Scientist: The target is ribosomal protein YlxQ: MPEKNEKWHSLLGLARRAGKVVSGEETVLRAIREQKARVVIMSADASDRTKKTVNDKCNFYKVPIFEASERVTLGQAIGQPPRVLIAVTDSGFAGKLIEWLGPSTRG

The starting binder is a nanobody: EVQLVESGGGLVQPGGSLTLSCAASGFTIINYDMAWYRQAPGKKRELVAYIGYNGVTFYMKSVKGRFTISRDNAKNSVYLQMNSLRAEDTAVYYCAAQKAFTKDSYWGQGTLVTVSS

Where do they meet?

Colleague: The structures and binding effects are all model predictions, so experiments might show otherwise. Numbering is sequential along each chain, with no antibody scheme. The nanobody's CDR2 covers target Asn59, Lys62 to Pro64, Phe66 and the helix carrying Gly95 and Ile98. CDR3 and the framework meet the target's loop from Gly102 to Thr105.

Scientist: What happens in the first trial, with binder Tyr50 to Lys in CDR2?

Colleague: Predicted binding is greatly reduced. Tyrosine rests against target Phe66 and Ile98, a nonpolar patch that probably suits a charge poorly. The variant cannot be placed reliably, so its contacts are unknown.

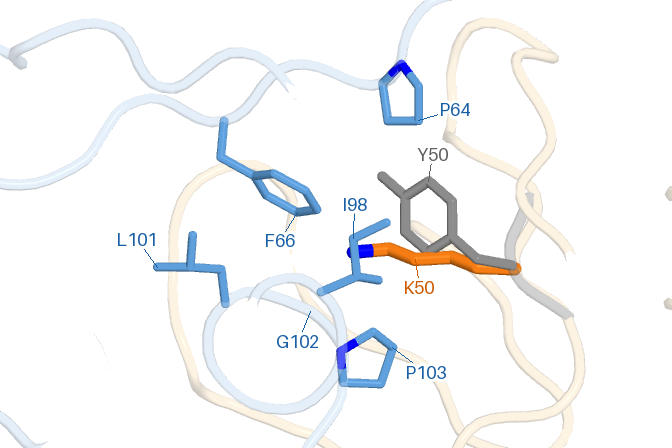
Tyr50 to Lys, overlaid on the earlier pose, with the old side chain gray, the new one orange and target residues including Phe66 and Ile98 blue. Dashes in these pictures mark polar contacts in a single prediction; only those that persist from model to model count as bonds in the text.

Scientist: And Phe58 to Glu, also in CDR2?

Colleague: A large predicted loss. The ring lies across target Pro64, Ser91, Ala94, Gly95 and Ile98. The variant has no dependable pose, but burying a carboxylate there would likely be costly.

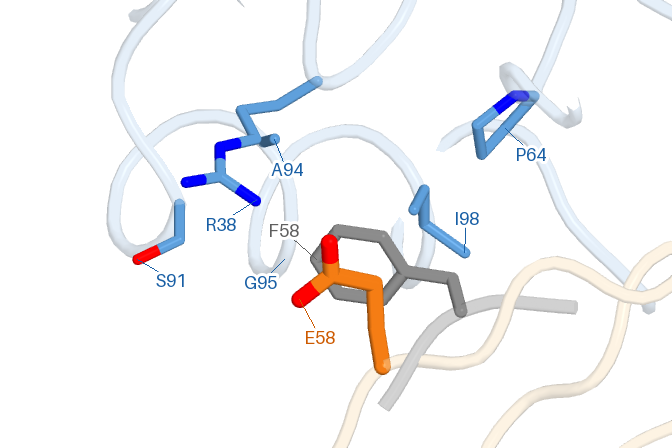
Phe58 to Glu beside target Pro64, Gly95 and Ile98.

Scientist: What about Phe58 to Ile?

Colleague: Predicted binding is much weaker. The new pose is again uncertain. Being hydrophobic seems insufficient, perhaps because a branched chain cannot lie against the target helix as a flat ring does.

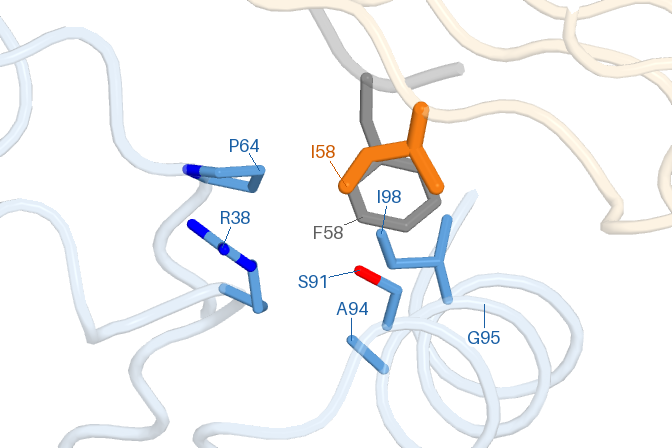
Phe58 to Ile beside target Ala94, Gly95 and Ile98.

Scientist: Asp33 to Asn in CDR1, with Asp104 to Glu in CDR3?

Colleague: Predicted binding is greatly improved, and both substitutions carry forward. Residue 33 only grazes target Phe66 and Pro103 in either form, and neither version of 104 has a lasting contact. One change removes a charge and the other lengthens a side chain, but the contacts don't explain the gain.

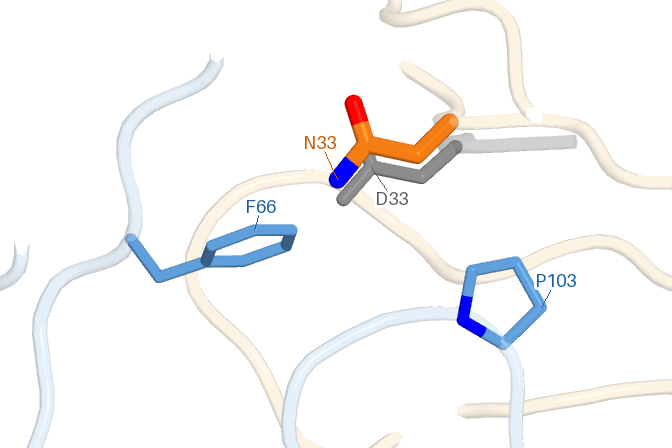
Asp33 to Asn near target Phe66 and Pro103.

Scientist: From there, Asn54 to His in CDR2 and Ser105 to Thr in CDR3?

Colleague: The pair is predicted to be very harmful. Histidine touches target Asn59 but lacks asparagine's hydrogen bond to it. Threonine settles against target Pro103, which serine only brushed, while binder Leu47 loses its backbone hydrogen bond to target Glu99. Either substitution could be responsible.

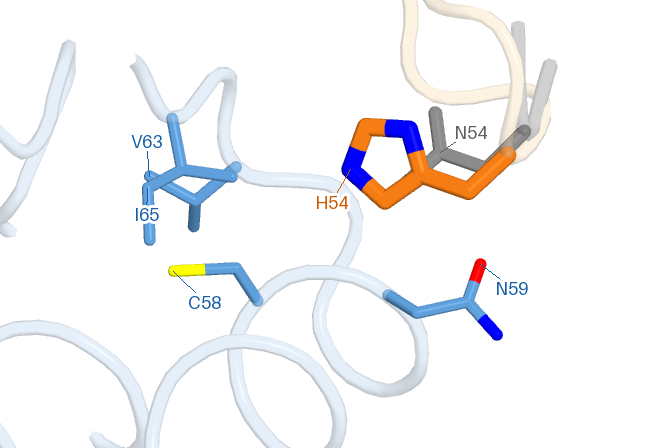
Asn54 to His near target Asn59 and Val63.

Scientist: How does Phe58 to Met fare?

Colleague: Predicted binding is sharply reduced. Of the ring's target partners, methionine keeps only Ile98, and binder Leu47 loses contact with that residue. A flexible chain apparently cannot replace the broad aromatic face.

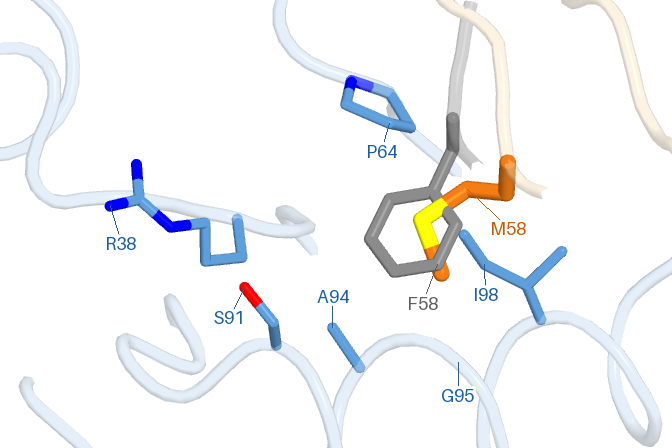
Phe58 to Met beside target Gly95 and Ile98.

Scientist: Ala35 to Phe in CDR1, together with Gln98 to Leu in CDR3?

Colleague: A predicted gain, making this the best design so far. Alanine touched only target Pro103, whereas phenylalanine also reaches Phe66 and Gly102. Leucine gives up glutamine's hydrogen bond to the target Leu101 backbone but stays against Gly102 and Pro103. Binder Tyr37 shifts its hydrogen bond from the backbone of target Pro103 to that of Glu99. Added nonpolar contact may explain the gain, which belongs to the pair.

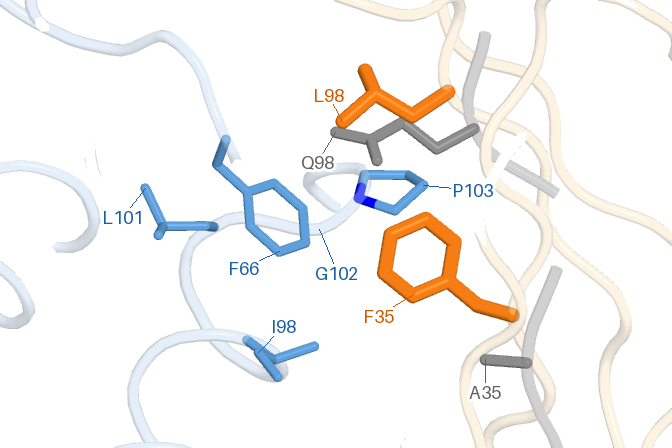
Ala35 to Phe and Gln98 to Leu near target Phe66, Gly102 and Pro103.

Scientist: What about Val56 to Tyr with Phe58 to Trp, both in CDR2?

Colleague: Predicted binding is far weaker. Tyrosine keeps target Lys62 and Pro64 but loses Val63, and tryptophan retains only Gly95. Binder Tyr37 and Leu47 lose their hydrogen bonds to target Glu99. The extra bulk may push the surfaces out of register.

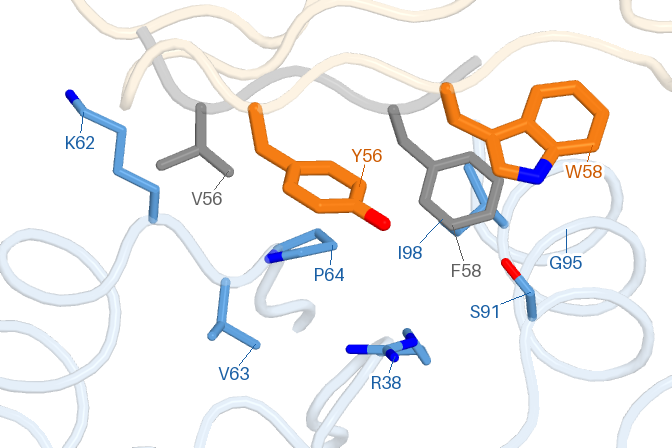
Val56 to Tyr and Phe58 to Trp near target Lys62, Pro64 and Gly95.

Scientist: And Tyr53 to Phe in CDR2, with Leu98 to Arg?

Colleague: A predicted loss. Without its hydroxyl, residue 53 no longer hydrogen bonds to target Asn55, and binder Asn54 loses its bond to Asn59. Arginine bonds to the target Leu101 backbone but leaves Gly102. Even with a new salt bridge from binder Lys103 to target Glu6, the exchange appears unfavorable.

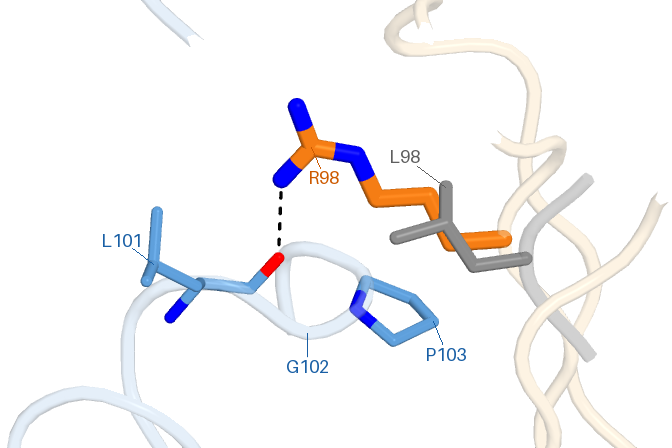
Leu98 to Arg beside target Leu101, Gly102 and Pro103.

Scientist: What does Phe58 to Asn do?

Colleague: Predicted binding is reduced. The small amide reaches only target Ile98, and binder Met60 comes away from target Gly95. That probably leaves much of the ring's patch uncovered.

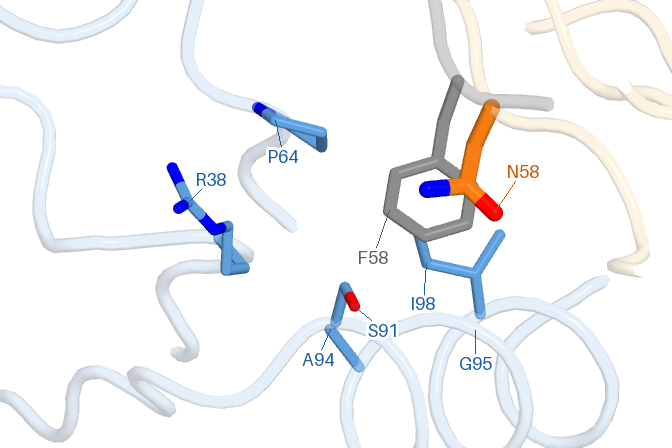
Phe58 to Asn beside target Gly95 and Ile98.

Scientist: And Val56 to Ala?

Colleague: Predicted binding is stronger, and the substitution is kept. Alanine still touches target Lys62, Val63 and Pro64, while binder Asn54 gains hydrogen bonds involving the backbone, to target Lys62 and Val63. A smaller side chain may let CDR2 sit closer, outweighing the lost contacts of binder Phe58 with target Pro64 and binder Leu98 with target Pro103.

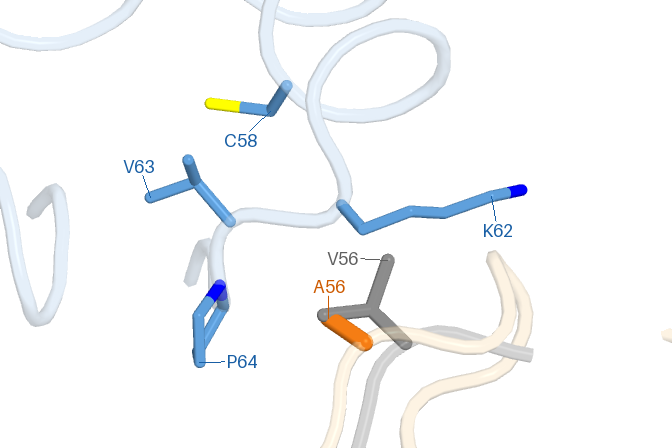
Val56 to Ala beside target Lys62, Val63 and Pro64.

Scientist: On that design, Phe35 to Ala with Phe58 to Tyr?

Colleague: The predicted loss is large. Alanine gives up the contacts with target Phe66, Gly102 and Pro103. Tyrosine holds target Gly95 and Ile98 but loses Ser91 and Ala94, perhaps because its hydroxyl lacks room. The trial cannot separate the two effects.

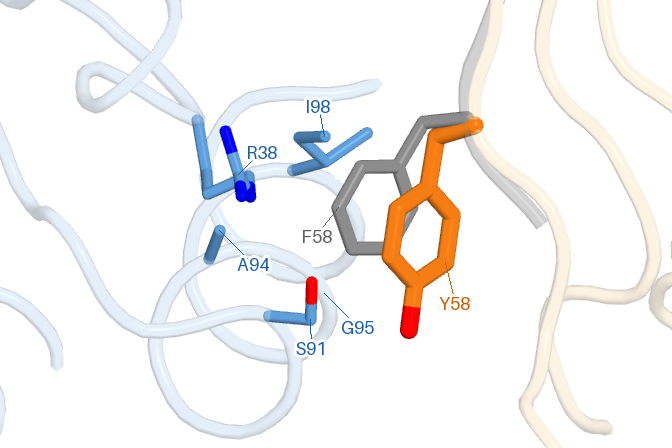
Phe58 to Tyr beside target Ser91, Ala94, Gly95 and Ile98.

Scientist: How about Ala56 to Gln?

Colleague: It is predicted to be harmful. Glutamine keeps alanine's partners and adds a hydrogen bond to the target Lys62 backbone, while binder Phe101 loses target Met42. The contacts offer little explanation, though confining a long polar chain may cost more than the bond returns.

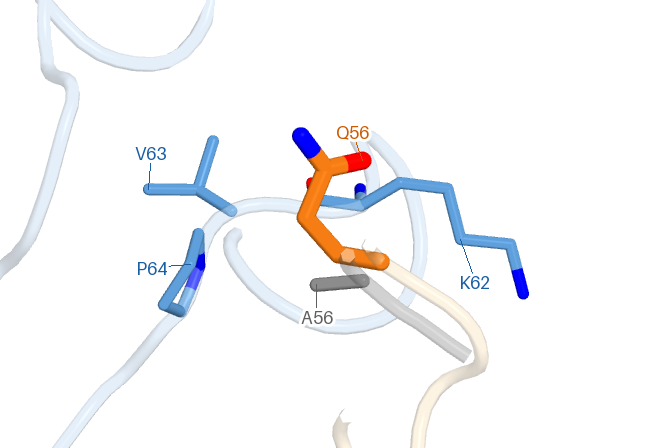
Ala56 to Gln beside target Lys62, Val63 and Pro64.

Scientist: Leu98 to Tyr?

Colleague: Predicted binding is greatly reduced. Leucine touches target Gly102, and tyrosine adds Leu101 and Pro103. However, binder Leu47, Met60 and Phe101 lose target Ile98, Gly95 and Met42 respectively. The ring may gain local contact by displacing the rest of the interface.

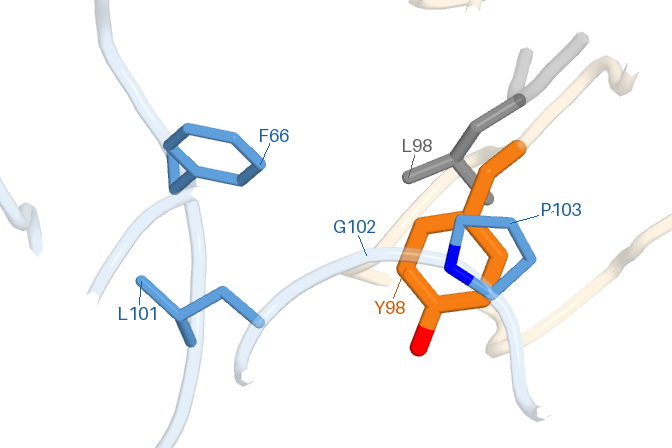
Leu98 to Tyr beside target Leu101, Gly102 and Pro103.

Scientist: What follows from Asn33 to Leu?

Colleague: Much weaker predicted binding. Leucine presses on target Phe66, which asparagine only skims, but hydrogen bonds from binder Tyr53 to target Asn55 and binder Asn54 to target Val63 disappear. Filling this space may unsettle CDR2.

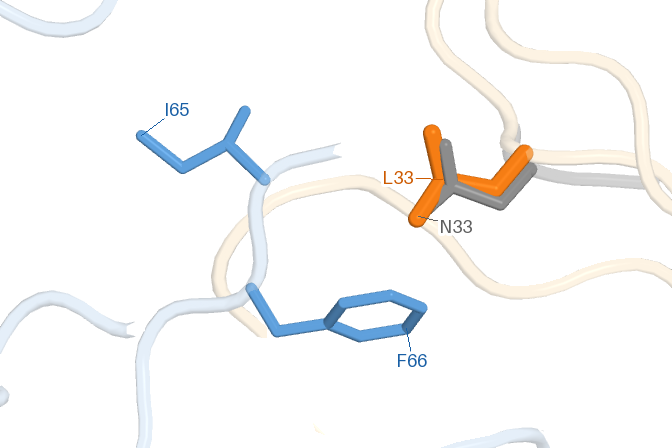
Asn33 to Leu near target Ile65 and Phe66.

Scientist: What does Tyr50 to Lys do in the best design so far?

Colleague: It again brings a large predicted loss. Lysine reaches target Phe66 and Ile98 but misses Pro64, and binder Phe35 loses target Phe66. A thin, charged chain seems a poor replacement for the ring on this hydrophobic surface.

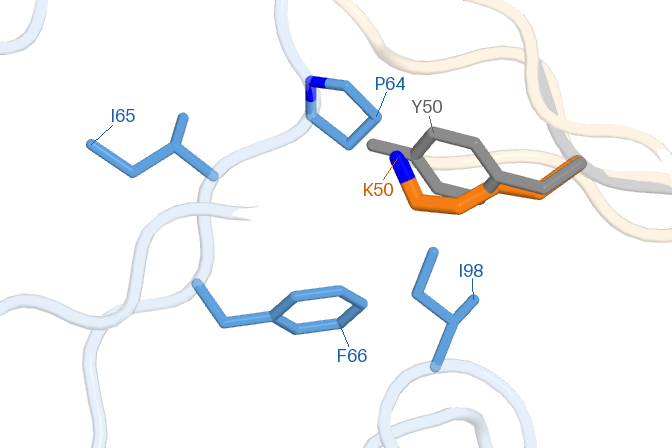
Tyr50 to Lys beside target Pro64, Phe66 and Ile98.

Scientist: Asn54 to Gln, combined with Ala56 to Tyr?

Colleague: Together they are predicted to be very harmful. Glutamine still touches target Asn59 but loses the hydrogen bonds to Asn59, Lys62 and Val63, while tyrosine keeps alanine's partners. The longer amide, the nearby ring or both may spoil the bonding geometry.

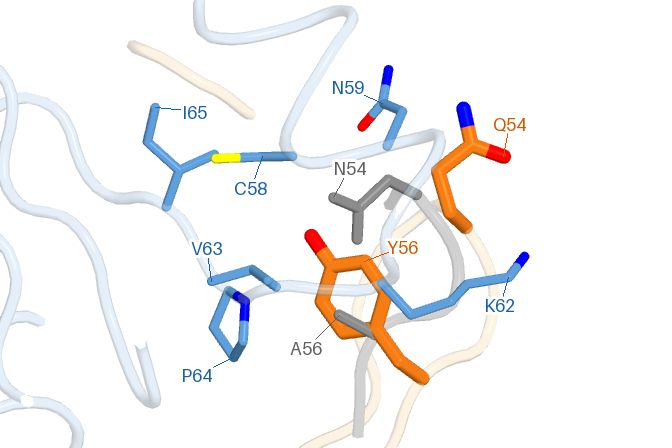
Asn54 to Gln and Ala56 to Tyr near target Asn59, Lys62 and Val63.

Scientist: And Tyr53 to Gln?

Colleague: Predicted binding is essentially unchanged, and tyrosine stays. Its hydrogen bonds to target Asn55 and Asn59 vanish, and glutamine finds no stable partner. Those bonds may add little, perhaps because water can satisfy the same groups.

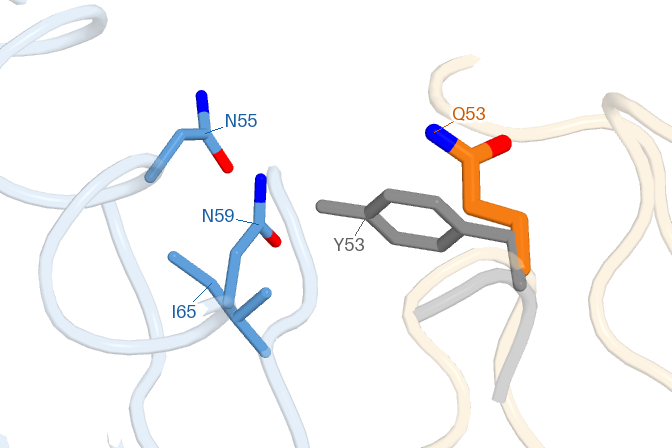
Tyr53 to Gln near target Asn55 and Asn59.

Scientist: What about Tyr50 to Met with Tyr53 to Glu?

Colleague: Predicted binding is weaker. Methionine keeps target Phe66 and Ile98 but loses Pro64, and glutamate makes neither of Tyr53's hydrogen bonds. Since glutamine at 53 is tolerated, the missing ring at 50 is a plausible cause, but so is the added charge.

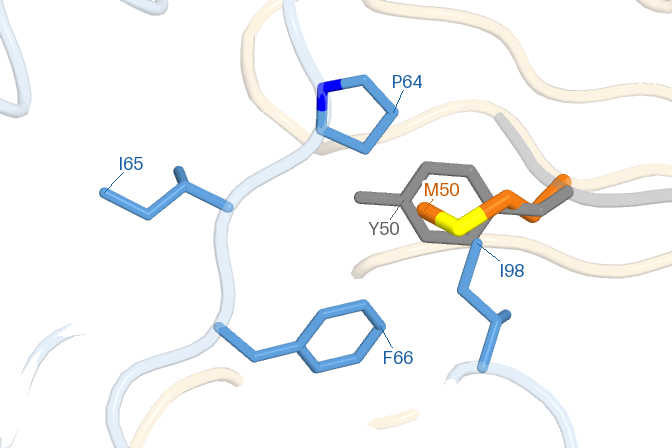
Tyr50 to Met beside target Pro64, Phe66 and Ile98.

Scientist: Which design ranks highest overall?

Colleague: The one combining Asp33 to Asn, Ala35 to Phe, Val56 to Ala, Gln98 to Leu and Asp104 to Glu, with much stronger predicted binding than the start: EVQLVESGGGLVQPGGSLTLSCAASGFTIINYNMFWYRQAPGKKRELVAYIGYNGATFYMKSVKGRFTISRDNAKNSVYLQMNSLRAEDTAVYYCAALKAFTKESYWGQGTLVTVSS

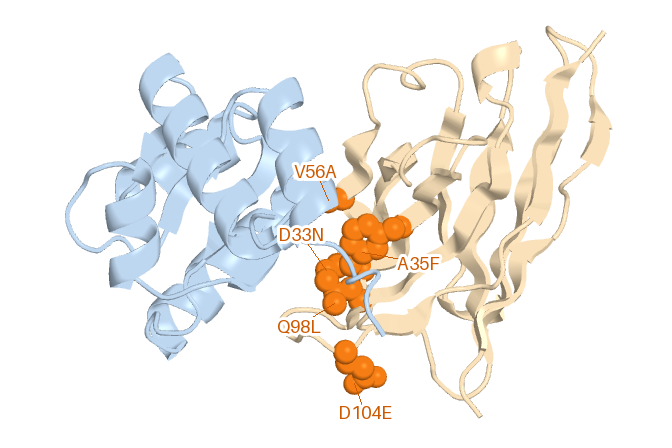
The final complex, with the target pale blue, the binder pale orange and side chains that differ from the start as orange spheres.

Scientist: So what does this target want from a binder?

Colleague: The predictions favor aromatic rings on its nonpolar surface: binder Phe58 against the target helix at Gly95 and Ile98, and binder Tyr50 across target Pro64, Phe66 and Ile98. They favor binder Phe35 with Leu98 near target Gly102, and binder Asn33 with Glu104, though each gain is seen only as a pair.

In CDR2, they favor a short amide at 54 for hydrogen bonding and a small alanine at 56, while 53 tolerates glutamine. Binder Tyr37, Leu47, Phe101 and Trp107 also hold the modelled interface but are never varied.

They argue against lysine at 50, leucine at 33, tyrosine at 98, larger residues at 56 and replacing Phe58. An extra local contact tends to bring no predicted benefit when it disturbs the fit elsewhere.